# Side-chain recognition between a minibinder and a nuclease domain

The target was the Phage-Barnase-EndoU-ColicinE5/D-RelE like nuclease 4 domain-containing protein.

Target sequence: MENMENFEVYRNPNYSEKMKLQRFFTQLQIAASFFKEHFVGKIMYYETEIESVELHFSPTNFMHLCGVDYQKGAGSFFDDCLNKHVIIDELKIKKDGTTMQKLQVLGSIEELLGEHVHLTGSGRYLYLEFDYALRTRKQILALTLKETSRKIVPQSLLDLKRKTVFPKGQKVISIYSKHLQTSELFYYLKD

Starting minibinder sequence: QKKIYSADDVDKYTDTEILELLQQIIAKGDKKQFRKALKNKKFRKFMKDNLFDNEIAQIYRHFL

All structures and outcomes described here came from computational predictions, not from measurements of binding.

## The binder's second, third and fourth helices

With glutamine in place of Asn50, in the binder's third helix, computed binding went down relative to the starting design, which served as the reference. Asn50 had formed a hydrogen bond with target Thr164. Glutamine carries the same amide one methylene farther out, a reach that may have fitted poorly in this background, although the complex was too uncertain to show it.

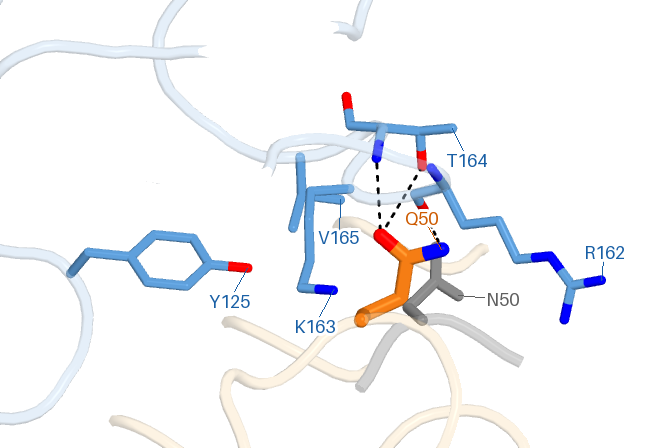
Glutamine (orange) in place of binder Asn50 (gray), with target Tyr125 and Arg162 to Val165 in blue. Each close-up shows one of several predicted models, with close polar atoms joined by dashes; the text follows the consensus of the predictions, so the two can differ.

Arginine in place of Gln58, in the fourth helix, was predicted to be neutral. Both side chains lay against target Tyr127, and the added charge found no salt bridge. Contacts shifted elsewhere: binder Leu19 reached target Tyr125, for example, while binder His62 left Tyr127. The gains and losses apparently balanced, and the edit was not kept.

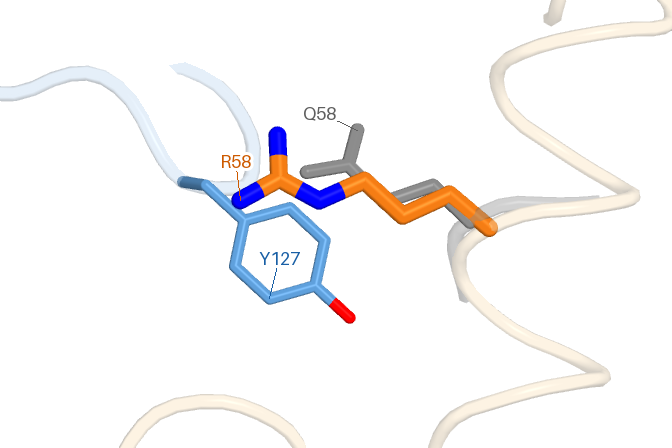
Arginine in place of binder Gln58, beside target Tyr127.

Tyrosine in place of Phe63, near the end of the same helix, had a negative predicted effect. Phe63 had only grazed target Tyr127, and the variant could not be positioned reliably, so the contacts did not explain the cost of the added hydroxyl.

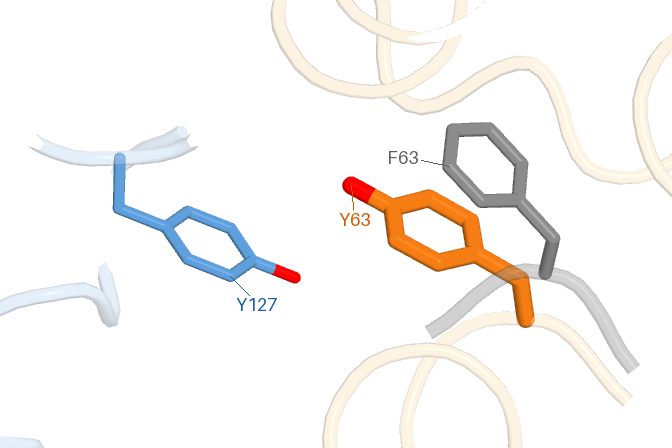
Tyrosine in place of binder Phe63, with target Tyr127.

Leucine in place of Ala37, in the second helix, was predicted to be harmful. Ala37 had no consistent contact with the target, and the variant gave no dependable model of the complex. The larger side chain may have disturbed the packing of the binder's own helices.

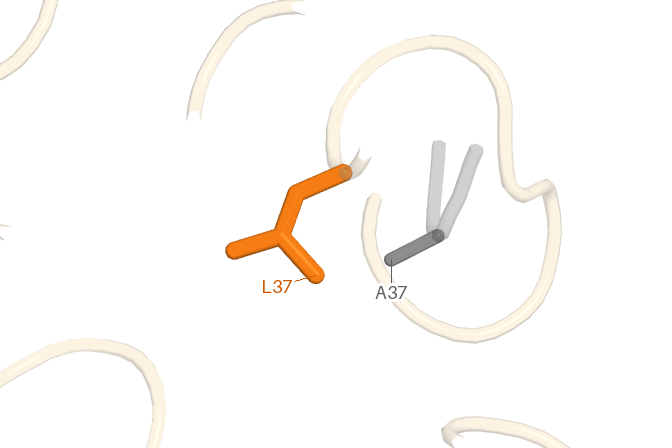
Leucine in place of binder Ala37, with no target residue near enough to show.

## Amides facing the target backbone

A design combining isoleucine in place of Gln23, in the first helix, with lysine in place of Asn54, in the fourth, had reduced predicted binding. Gln23 had hydrogen-bonded to the backbone of target Arg124 and Leu126. Asn54 had bonded to target Gln101 and the backbone of Asp96 while resting against Gly97. Isoleucine's side chain cannot form hydrogen bonds and lysine's can only donate them, but the new arrangement was uncertain, and this design could not apportion the loss between the edits.

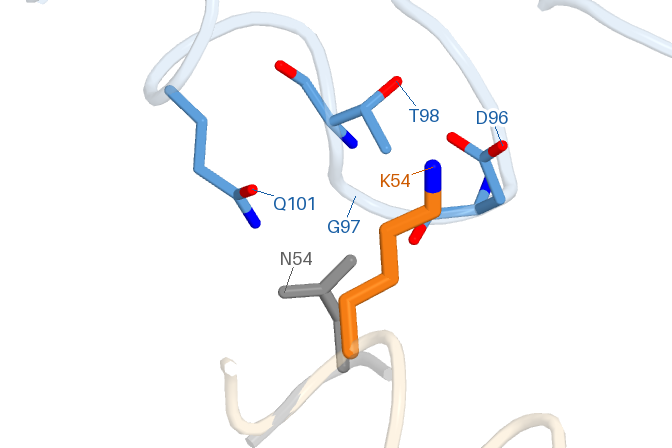
Lysine in place of binder Asn54, with the variant overlaid on the earlier design's pose, near target Asp96, Gly97, Thr98 and Gln101.

On its own, methionine in place of Asn54 was predicted to be deleterious. No trustworthy geometry emerged, but a thioether is a poor substitute for an amide in bonding to target Gln101 and the Asp96 backbone. The result suggested that this patch prefers a compact, polar partner.

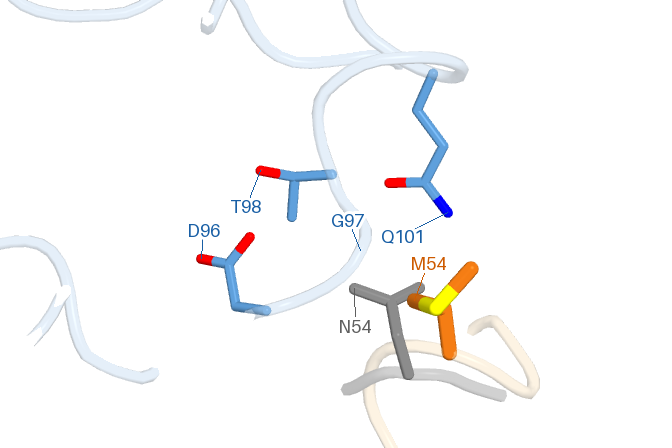
Methionine in place of binder Asn54, facing target Asp96, Gly97, Thr98 and Gln101.

## Around target Tyr127 and Thr164

Phenylalanine in place of His62, in the fourth helix, lowered computed binding. His62 had leaned on target Tyr127, and the position of the new ring could not be established. An aromatic ring alone seemed insufficient, perhaps because histidine's smaller size or polar nitrogens mattered.

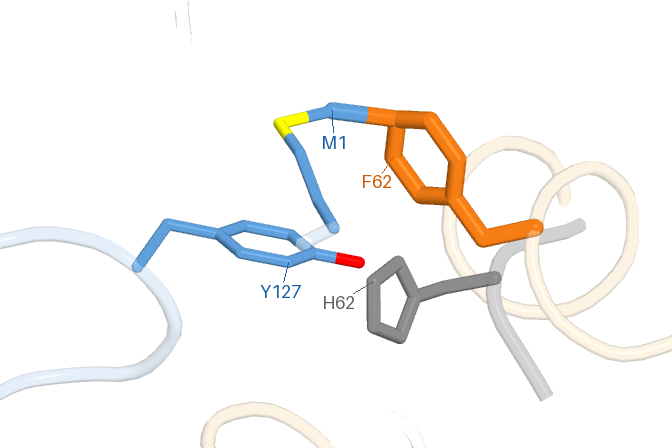
Phenylalanine in place of binder His62, with target Met1 and Tyr127.

Glutamine in place of Asn50, together with arginine in place of Gln58, left predicted binding essentially unchanged. Gln50 preserved the hydrogen bond to target Thr164, and Arg58 preserved the contact with target Tyr127. Binder His62 gained a hydrogen bond to that tyrosine, while binder Asn54 lost touch with target Gly97. Since Gln50 alone had been unfavorable, its effect appeared to depend on the rest of the binder. The starting design remained the reference.

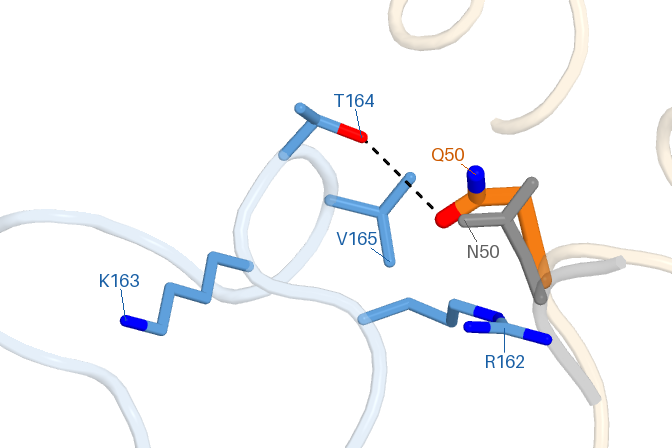
Glutamine in place of binder Asn50, alongside target Arg162, Lys163, Thr164 and Val165.

For histidine in place of Asp49, in the third helix, paired with leucine in place of Ile59, in the fourth, the predicted effect was negative. Asp49 had merely brushed target Arg162, whereas Ile59 had sat against target Tyr127. Either the lost negative charge or the altered branching beside the tyrosine could have been responsible, and the poorly defined complex did not distinguish them.

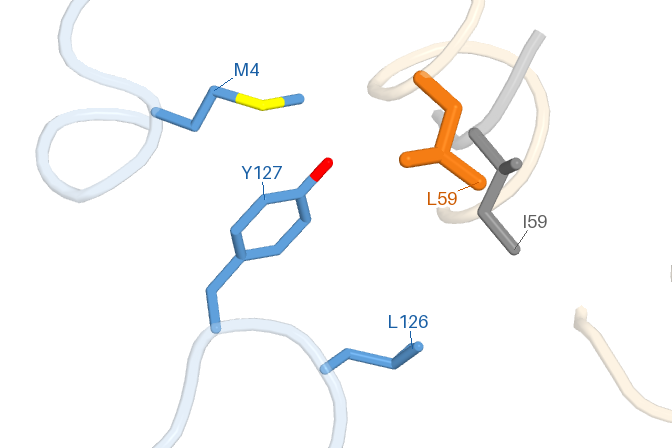
Leucine in place of binder Ile59, near target Met4, Leu126 and Tyr127.

## The binder's loop and first helix

Lysine in place of Phe52, in the loop between the third and fourth helices, was predicted to be harmless, though without benefit. The ring had contacted target Gln101, Asp159 and Lys163. Lysine still met Gln101 and added a hydrogen bond to the Asp159 backbone, while binder Asn54 lost its contact with target Gly97. This polar surface apparently did not require an aromatic partner. The edit was not carried forward.

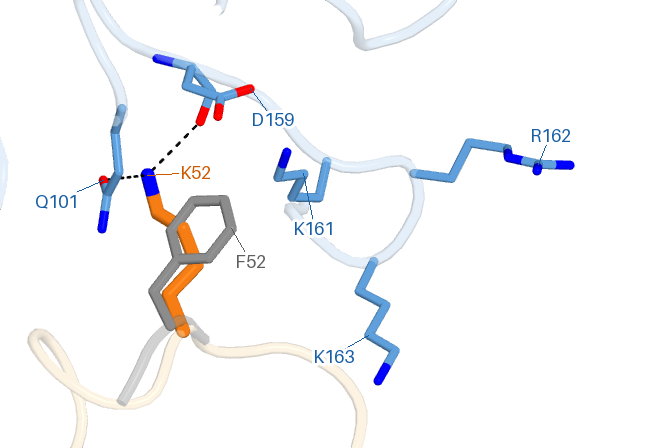
Lysine in place of binder Phe52, among target Gln101, Asp159, Lys161, Arg162 and Lys163.

With methionine in place of Gln23, predicted binding was reduced. Methionine is similar in length to glutamine but lacks the amide that had bonded to the backbone of target Arg124 and Leu126. Losing those bonds was the likely cause, although the variant's placement remained doubtful.

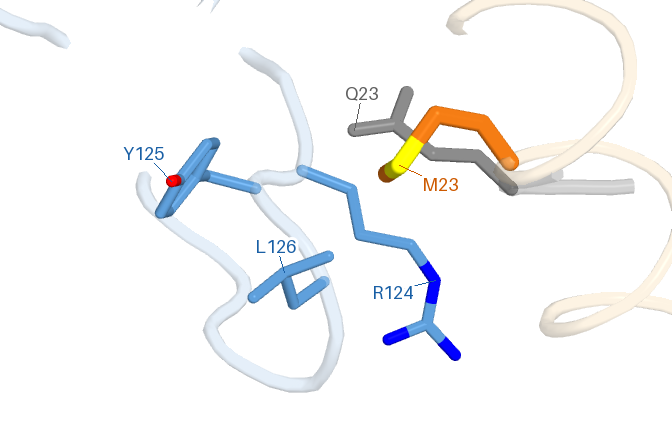
Methionine in place of binder Gln23, opposite target Arg124, Tyr125 and Leu126.

When asparagine in place of Gln23 was combined with arginine in place of Gln58, computed binding went up. Asn23 retained the hydrogen bonds to the backbone of target Arg124 and Leu126, Arg58 lay along target Tyr127, and binder Leu19 gained contact with target Tyr125. Arg58 alone had been neutral and had also brought that Leu19 contact, which pointed to Asn23, by itself or in concert with Arg58. A shorter amide may make the same bonds with less flexibility to give up. This design became the reference, carrying both edits forward.

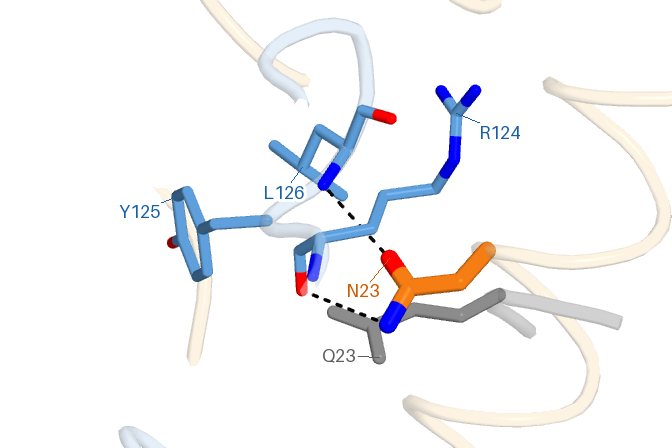
Asparagine in place of binder Gln23, opposite target Arg124, Tyr125 and Leu126.

## The target loops bearing Tyr127 and Lys163

Methionine in place of His62 was predicted to be strongly deleterious. In the new reference, His62 both touched target Tyr127 and hydrogen-bonded to it, whereas the methionine variant settled into no reliable arrangement. Together with the phenylalanine result, this suggested that nonpolar bulk could not replace a ring capable of hydrogen bonding.

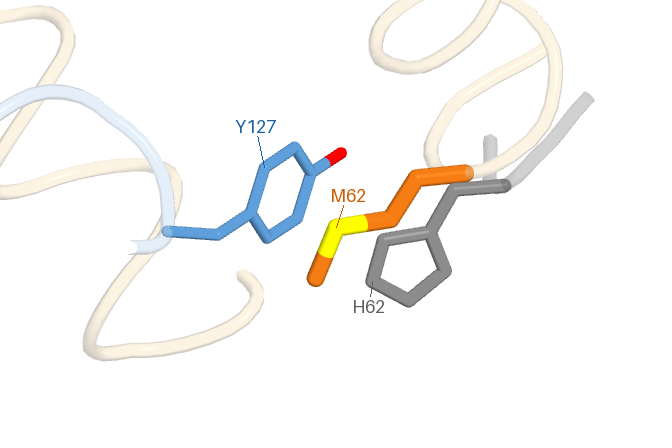
Methionine in place of binder His62, beside target Tyr127.

Glutamine in place of Asn50, now in a binder carrying Asn23 and Arg58, improved predicted binding. In this reference Asn50 no longer bonded to target Thr164 and only skimmed Tyr125, Lys163 and Val165. Gln50 fitted against target Lys163 and Val165 and made a backbone hydrogen bond with Lys163. The same edit had thus been unfavorable alone, neutral with Arg58 and favorable here, so the extra reach plausibly paid off only once asparagine had lost its own hold. The edit was kept in the reference.

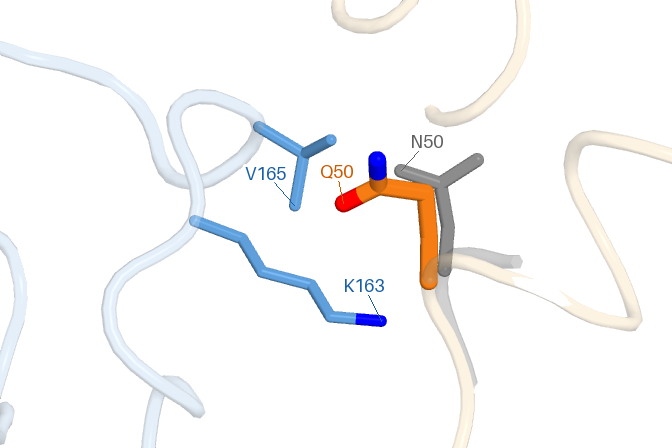
Glutamine in place of binder Asn50, with target Lys163 and Val165.

Tyrosine in place of the neighboring Asp49 sent computed binding sharply down. Asp49 had made only glancing contact with target Lys163, and tyrosine found no stable partner. Farther away, binder His62 lost its hydrogen bond to target Tyr127. Removing an acid near a basic stretch of the target may have contributed, but the local contacts did not account for so large a loss.

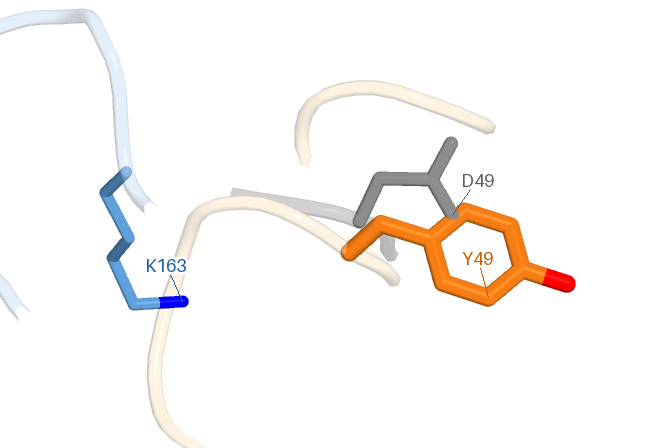
Tyrosine in place of binder Asp49, with target Lys163.

Aspartate in place of Phe52 was predicted to be beneficial. In the reference, the ring had rested among target Gln101, Asp159 and Lys161. The carboxylate instead formed a hydrogen bond with Gln101 and a salt bridge with target Lys163, and nearby binder Asn54 moved its hydrogen bond along the target backbone from Asp96 to Gly97. As lysine had been neutral here in the starting background, the gain probably reflected complementary charge more than removal of the ring. This design became the reference.

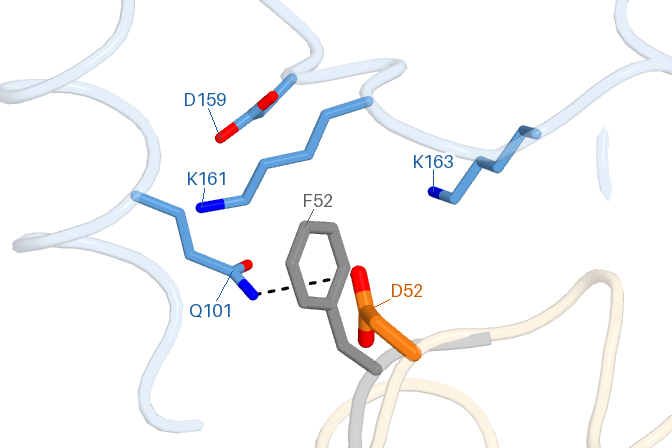
Aspartate in place of binder Phe52, among target Gln101, Asp159, Lys161 and Lys163.

## The patch around target Leu126

Tryptophan in place of Ile26, in the first helix, had a large negative predicted effect. Like isoleucine, it contacted target Leu126 and Tyr127. However, binder Glu55 lost both its hydrogen bond and its packing with target Tyr125, and binder Ile59 came away from Tyr127. The bulky indole seemed to keep its own contacts by prying the fourth helix from the target. The edit was not kept.

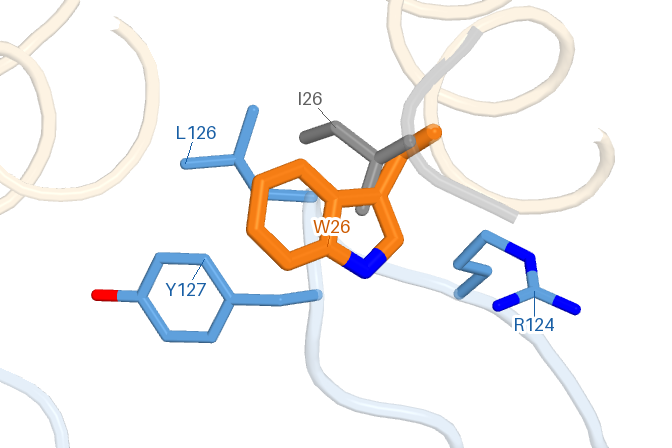
Tryptophan in place of binder Ile26, near target Arg124, Leu126 and Tyr127.

## The interface as a whole

The best design carried asparagine in place of Gln23, glutamine in place of Asn50, aspartate in place of Phe52 and arginine in place of Gln58. Its predicted binding was greatly improved over the start, and its interface was modelled with confidence.

Final sequence: QKKIYSADDVDKYTDTEILELLNQIIAKGDKKQFRKALKNKKFRKFMKDQLDDNEIARIYRHFL

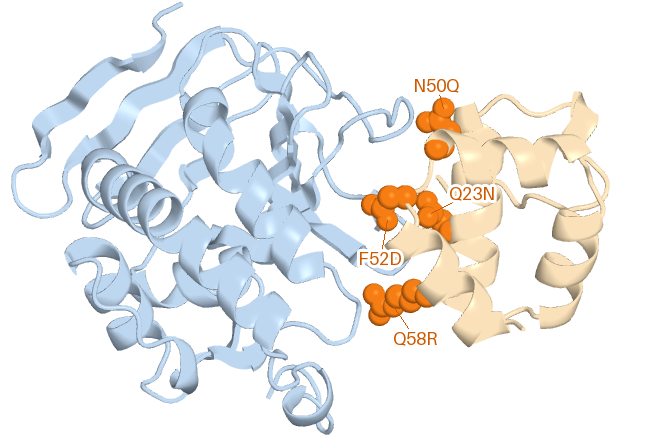
The final complex, with the target in pale blue, the binder in pale orange and the side chains that differ from the start as orange spheres.

The predictions favored a close-fitting nonpolar surface over target Tyr125, Leu126 and Tyr127, supplied by binder Leu19, Leu22, Ile26, Leu51 and Ile59. Polar groups complemented it. A short amide at binder position 23 bonded to the backbone of target Arg124 and Leu126, binder Glu55 linked target Tyr125 and Lys163, and binder His62 offered Tyr127 both a ring and a hydrogen bond. Binder Arg58 also flanked that tyrosine, though it brought no predicted gain alone.

Across the rest of the site, the predictions favored a small acid at binder position 52 for target Gln101 and Lys163, and asparagine at 54 for the target backbone around Gly97. With Asn23 and Arg58 present, they preferred glutamine at 50, which in the final model bonded to target Thr164 and lay against Val165.

They disfavored nonpolar replacements at binder positions 23, 54 and 62, and the bulk of tryptophan at 26. They also argued against leucine at 37 and tyrosine at 49 or 63, where computed binding fell even though the original residues made little or no contact with the target.